# Designing a minibinder against an addiction module antidote protein

The target was an addiction module antidote protein from Methylobacteriaceae.

Target sequence: MALETQPYDSAEHLKTPEHIAAYLDAVLEDNDPALLAHALGVIARARGMTQIAQDVGRSREQLYRTLSDKGNPQLDTLMGVLKSLGLRLSVHPVDVERSA

Starting binder: QFWFEAYLNGRLPEVLRAFNNAAKGDKEVIKEAKEMIKEFLKELEDFKDFIGKDEYREFRILAKSMLKELNKLQ

The two are predicted to dock like this:
Amino acid sequence: MALETQPYDSAEHLKTPEHIAAYLDAVLEDNDPALLAHALGVIARARGMTQIAQDVGRSREQLYRTLSDKGNPQLDTLMGVLKSLGLRLSVHPVDVERSA
Amino acid sequence: QFWFEAYLNGRLPEVLRAFNNAAKGDKEVIKEAKEMIKEFLKELEDFKDFIGKDEYREFRILAKSMLKELNKLQ
């Protein structure tokens, strides 16, 4: 029986806008653009790269490259991907006691 | 050794199940799920040097994400 090995897959969790928003909020606490680009790629794979690519007007290949830890998505791409996912940007003050 | 990864991979479905049950709204169930997720995060930190960097990263983000969602329910 080989059931002891089981891959986690964050994509299985990322089905609703609320789950996606919380995932991105957790990612943003690290303040790391490469991690954010990677996380958007994880979400796009989970939700359907073809649909998101159509919504933002880019090829799937372009989006795969842009949404990786080697990518640097332009702001309009970032905002377009979020809109395709049912999300918008919002800002909050950081928790200074935890950041110190 | 990779037994820490196997242990944590076995824990993750239990944590997700607790999260999904708590998302259905019972305050006491929410409290218990948050405690389980916090315990998972502590285990993850204790064992982070013995698991892959990618696994640590994804498990940590997922657990933090679940806590953020449950905090909104209270």

All structures and outcomes here were predicted, not measured, and real binding may differ.

## Helix 3 and its partners on helix 1

The first candidate carried Leu73Lys, at the end of the binder's helix 3, where leucine had no steady contact with the target. The swap was predicted to be harmless. Lysine made no steady contact either, and although binder Lys64 gained a hydrogen bond to the backbone of target Ala26, the starting design remained the baseline.

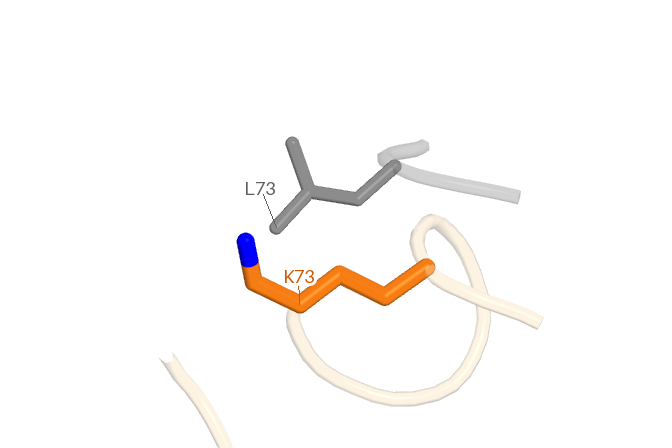
Leu73Lys, with no target residue near enough to draw; close-ups show old side chains in gray, new ones in orange and target residues in blue. Only one of the repeated predictions is pictured each time, with dashes for its possible hydrogen bonds; a bond that most other predictions lack is treated as absent in the text.

Next came Leu16Lys/Glu58Lys. Leu16, on helix 1, grazed target His13, while Glu58, on helix 3, hydrogen-bonded to target Tyr23 and His38. The predicted effect was strongly negative, and the binder could no longer be placed reliably. Lysine cannot accept hydrogen bonds as glutamate does, though either swap could have been responsible.

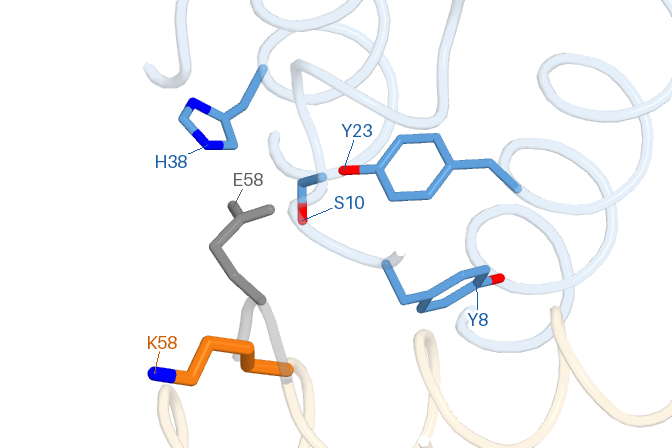
Glu58Lys with target Tyr8, Ser10, Tyr23 and His38.

Glu58Arg altered that same partner of target Tyr23 and His38 on its own. The modelled interface deteriorated sharply, leaving no dependable arrangement of the chains. A long, positive hydrogen-bond donor apparently could not serve where a carboxylate had sat.

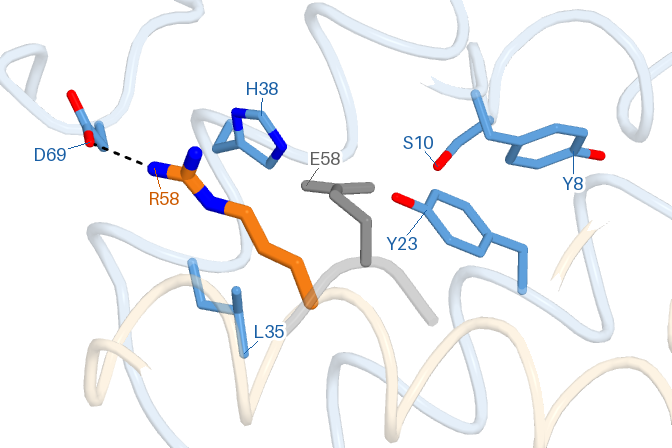
Glu58Arg with nearby target residues, including Tyr23 and His38.

In Leu16Phe/Ser65Asn, the leucine beside target His13 changed together with a helix 3 serine that lay against target Tyr23 and hydrogen-bonded to its backbone. The pair was predicted to be very harmful, and the binder's position became uncertain. Both replacements were larger, so crowding at either site was plausible.

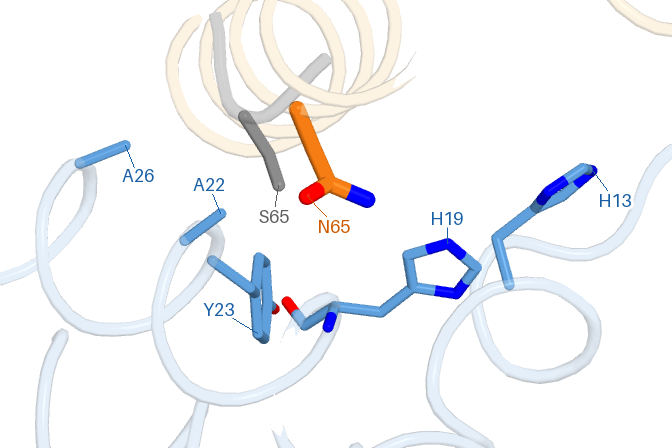
Ser65Asn with target His13, His19, Ala22, Tyr23 and Ala26.

Phe19Tyr/Asp54Asn/Arg60His spanned both helices. Phe19 rested against target His13 and His19, Asp54 had no regular partner, and Arg60 formed a salt bridge with target Asp30. The predicted effect was heavily negative, with no credible complex. The added hydroxyl may have fitted poorly between the histidines, or the shorter, mostly neutral His60 may have failed to pair with Asp30.

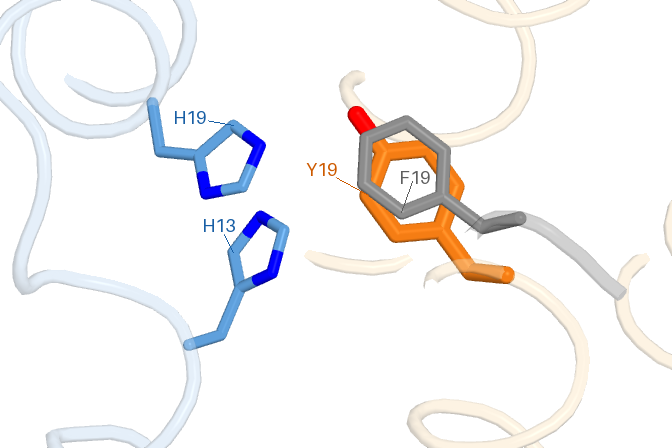
Phe19Tyr with target His13 and His19.

Ala23Glu replaced a helix 1 alanine that made no lasting contact with the target. The modelled interface improved, and this candidate became the baseline. Glu23 hydrogen-bonded to target His19, suggesting that the longer side chain reached a polar partner unavailable to alanine.

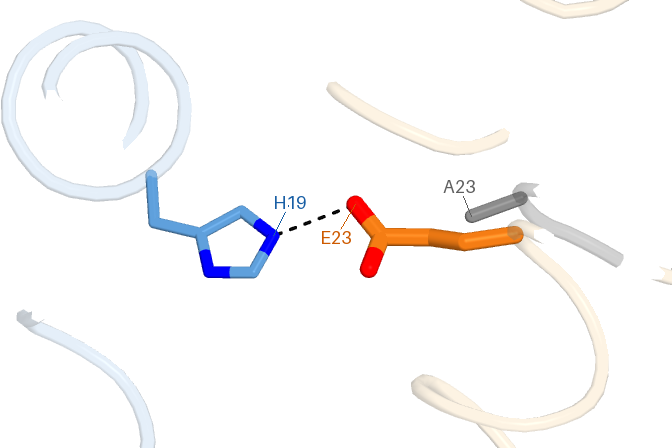
Ala23Glu with target His19.

Asp54Ala/Glu55Lys/Ser65Met lay entirely on helix 3. Asp54 now sat near the similarly charged target Asp69, Glu55 had no steady partner, and Ser65 still met target Tyr23. The combination was predicted to be harmful and yielded no reliable placement. Any relief of charge repulsion may have been outweighed by methionine's bulk and its lack of a hydroxyl, although Ser65 was not changed alone.

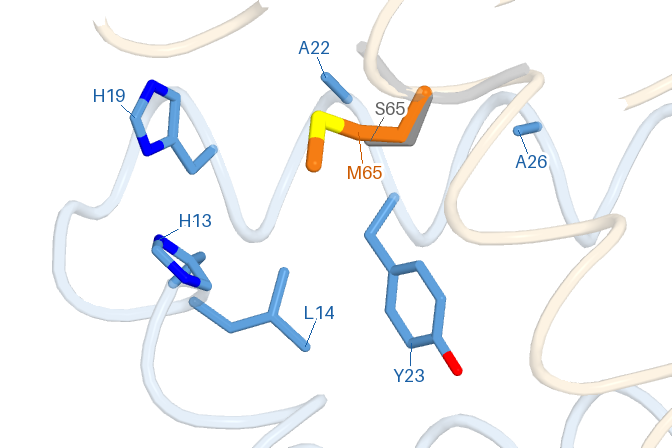
Ser65Met with nearby target residues, including Ala22, Tyr23 and Ala26.

## The target's N-terminal loop and the Glu58 site

Gly10Asn/Pro13Arg/Asn20Asp changed three helix 1 residues, none in steady contact with the target. The predicted effect was strongly positive, and all three were carried into the new baseline. Asn10 lay against target Leu3 and Glu4 and hydrogen-bonded to the Glu4 backbone. Arg13 bonded to the backbone of target Gln6 and leaned on Tyr8, while Asp20 found no partner.

Elsewhere, binder Asn9 gained hydrogen bonds to the backbone of target Gln6 and Tyr8, and binder Leu62 met target Ser10. The polar side chains probably suited the loop's exposed backbone, and removing glycine and proline may have steadied the helix. No single swap could be credited.

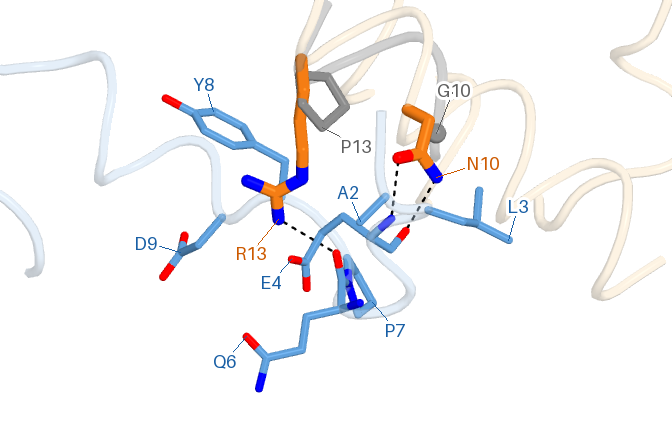
Pro13Arg and Gly10Asn with target residues including Leu3, Glu4, Gln6 and Tyr8.

The next candidate was Glu14Ile/Leu16Lys/Glu58Gln. Glu14, on helix 1, had no consistent partner, Leu16 now touched target Tyr8 and His13, and Glu58 hydrogen-bonded to target Ser10, Tyr23 and His38. The modelled interface deteriorated. Ile14 stayed out of contact, Lys16 kept only His13, and Gln58 kept only Ser10. Glutamine matches glutamate in size, so its missing bonds suggested that the charged acceptor mattered, though the lost Tyr8 packing could also have contributed.

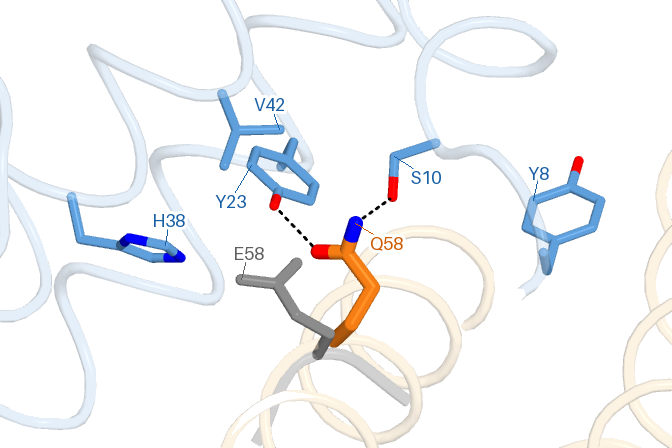
Glu58Gln with target Tyr8, Ser10, Tyr23, His38 and Val42.

Arg13Leu/Glu58Arg/Lys64Tyr replaced the arginine at target Gln6 and Tyr8, the same hydrogen-bonding glutamate, and a helix 3 lysine paired with target Glu29. It was predicted to be severely harmful, and no trustworthy complex emerged. Glu58Arg had been enough to do this earlier, but leucine and tyrosine also could not supply the polar interactions of the residues they replaced.

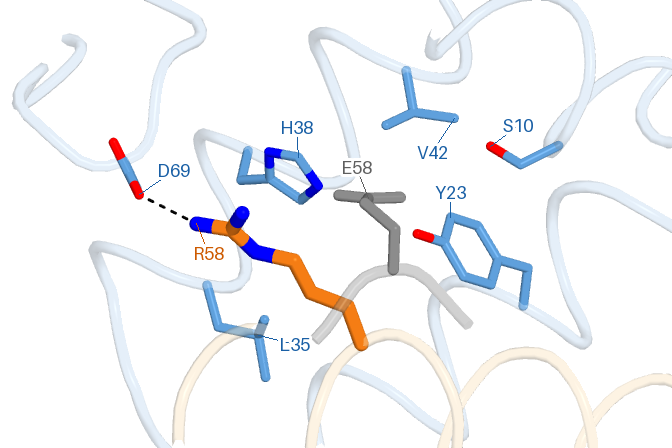
Glu58Arg with target residues including Ser10, Tyr23, His38 and Asp69.

## The binder's termini

Phe2Asn/Leu73Lys changed a residue near each end of the binder, neither in regular contact with the target. The predicted effect was positive, and both swaps joined the baseline. Neither new residue engaged the target, so contacts did not explain the gain. Leu73Lys had been neutral alone, which hinted at Phe2Asn, but that comparison used an earlier baseline.

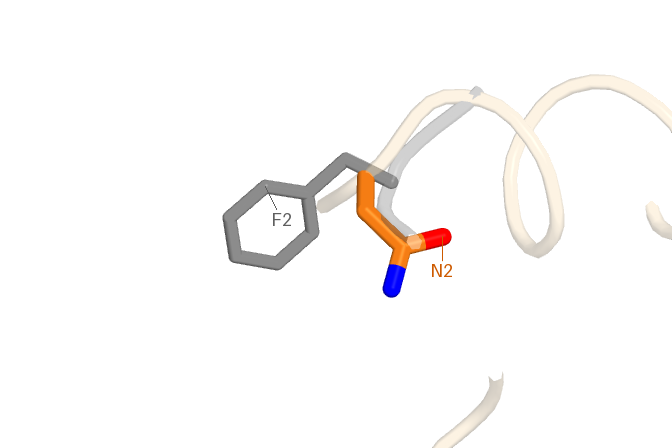
Phe2Asn, with no target residue close enough to be drawn.

Gln1Met altered the binder's first residue, which brushed target Thr5 and Pro7. The modelled interface was essentially unchanged, and the swap was not kept. Methionine settled against Pro7, but a nonpolar contact from a probably mobile chain end seemed to add little.

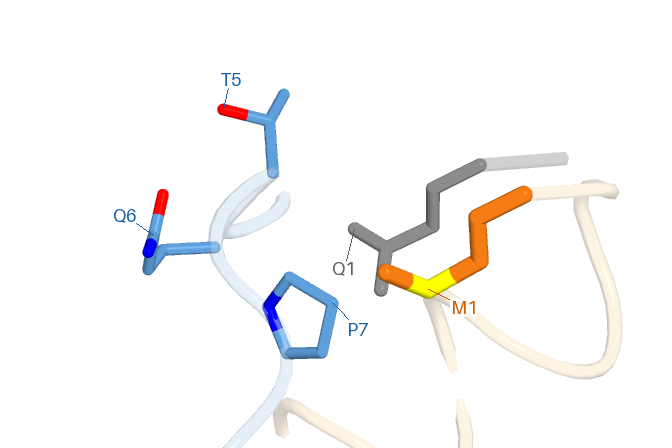
Gln1Met with target Thr5, Gln6 and Pro7.

## The surface around target Tyr8, His13 and Tyr23

In Asn9His/Ile61Val, the helix 1 asparagine had hydrogen-bonded to the backbone of target Gln6 and Tyr8 and touched Pro7. The helix 3 isoleucine had nestled against target Tyr23, Val27 and Leu35. The predicted effect was negative. His9 retained Pro7 and the Tyr8 bond but lost Gln6, while Val61 exchanged Leu35 for Ala26.

Neighbouring contacts also shifted: binder Ser65 lost its bond to the target Tyr23 backbone, and binder Arg57 gained a salt bridge to target Asp32. Histidine may have been unable to bridge the loop backbone as the amide had, but this candidate could not separate the two swaps.

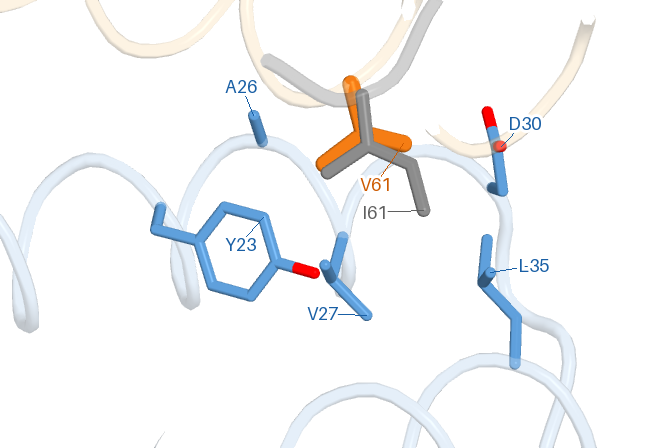
Ile61Val with target Tyr23, Ala26, Val27, Asp30 and Leu35.

Ile61Val was then made alone, shortening the side chain that met target Tyr23, Val27 and Leu35. It was predicted to be harmless, and the baseline stood. Valine again touched Tyr23, Ala26 and Val27, and binder Arg57 again left Leu35 and paired with Asp32. This nonpolar patch apparently accepted either branched residue, which pointed to Asn9His as the likelier cause of the preceding loss.

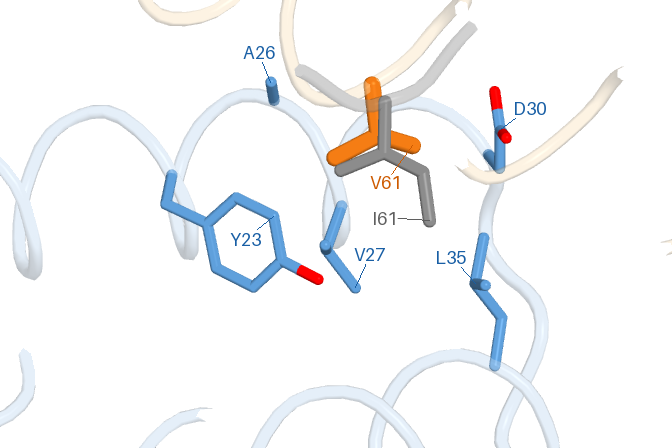
Ile61Val as a single swap, with target Tyr23, Ala26, Val27, Asp30 and Leu35.

Leu12Lys/Glu58Ala/Leu62Val involved Leu12, on helix 1 against target Tyr8, and Leu62, on helix 3 against target Tyr8, His13 and Tyr23. Between the swaps lay Glu58, bonded to target Ser10, Tyr23 and His38. The modelled interface deteriorated greatly, and the binder shifted position. Lys12 only skimmed target Asp9 and Ser10, Ala58 had no steady partner, and Val62 met only Ser10. Binder Asn9 also lost its hold on the loop. New salt bridges from binder Arg57 to target Asp30 and Asp32 evidently could not offset the combined loss of packing and hydrogen bonds.

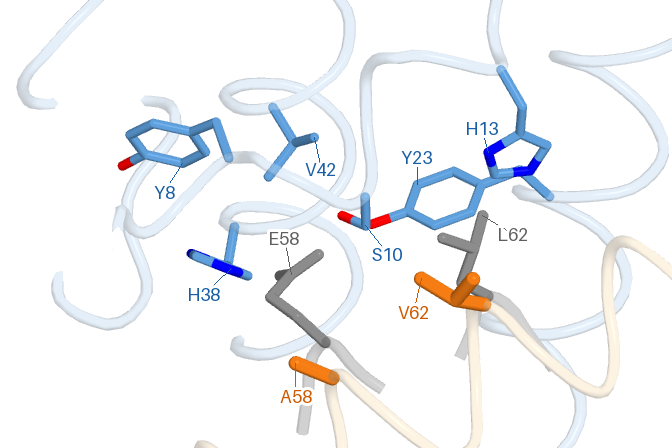
Leu62Val and Glu58Ala with target Tyr8, Ser10, His13, Tyr23, His38 and Val42.

Met66Ser replaced a helix 3 methionine that made only glancing contact with target His13. The swap was predicted to be very harmful, leaving the binder without a reliable position. So slight a contact did not explain the result; methionine may instead have supported the binder's own fold.

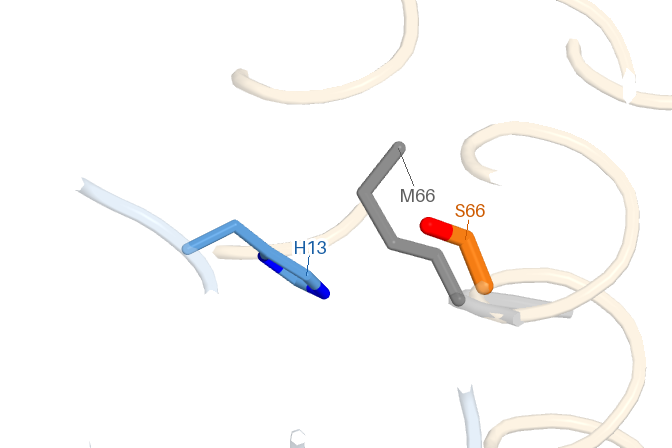
Met66Ser with target His13.

## What the target wants from a binder

The best design carried Phe2Asn/Gly10Asn/Pro13Arg/Asn20Asp/Ala23Glu/Leu73Lys. Its interface was predicted with confidence and was greatly improved over the start.

Final binder: QNWFEAYLNNRLREVLRAFDNAEKGDKEVIKEAKEMIKEFLKELEDFKDFIGKDEYREFRILAKSMLKELNKKQ

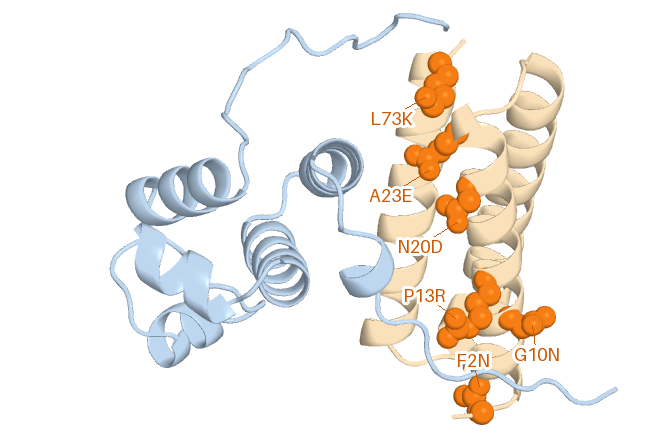
The final complex, with the target in pale blue, the binder in pale orange and side chains that differ from the start as orange spheres.

On helix 3, the predictions favored glutamate at binder position 58, facing target Ser10, Tyr23 and His38. They supported a small hydroxyl residue at 65 and a branched nonpolar residue at 61, both against target Tyr23. Binder Leu12, Leu16, Phe19 and Leu62 covered the target surface formed by Tyr8, His13, His19 and Tyr23, while binder Arg60, Lys64 and Lys68 complemented the acidic edge at target Glu29 and Asp30. Most of these residues were changed only in combination, and Lys68 not at all, so their individual importance remained uncertain.

On helix 1, the predictions favored polar side chains along the target's N-terminal loop, namely Asn9, Asn10 and Arg13, together with Glu23 reaching target His19. They argued most directly against arginine at binder position 58 and serine at 66. With less certainty, they also disfavored other replacements of Glu58, larger residues at 65, histidine at 9, and lysine in place of the leucines that covered target Tyr8.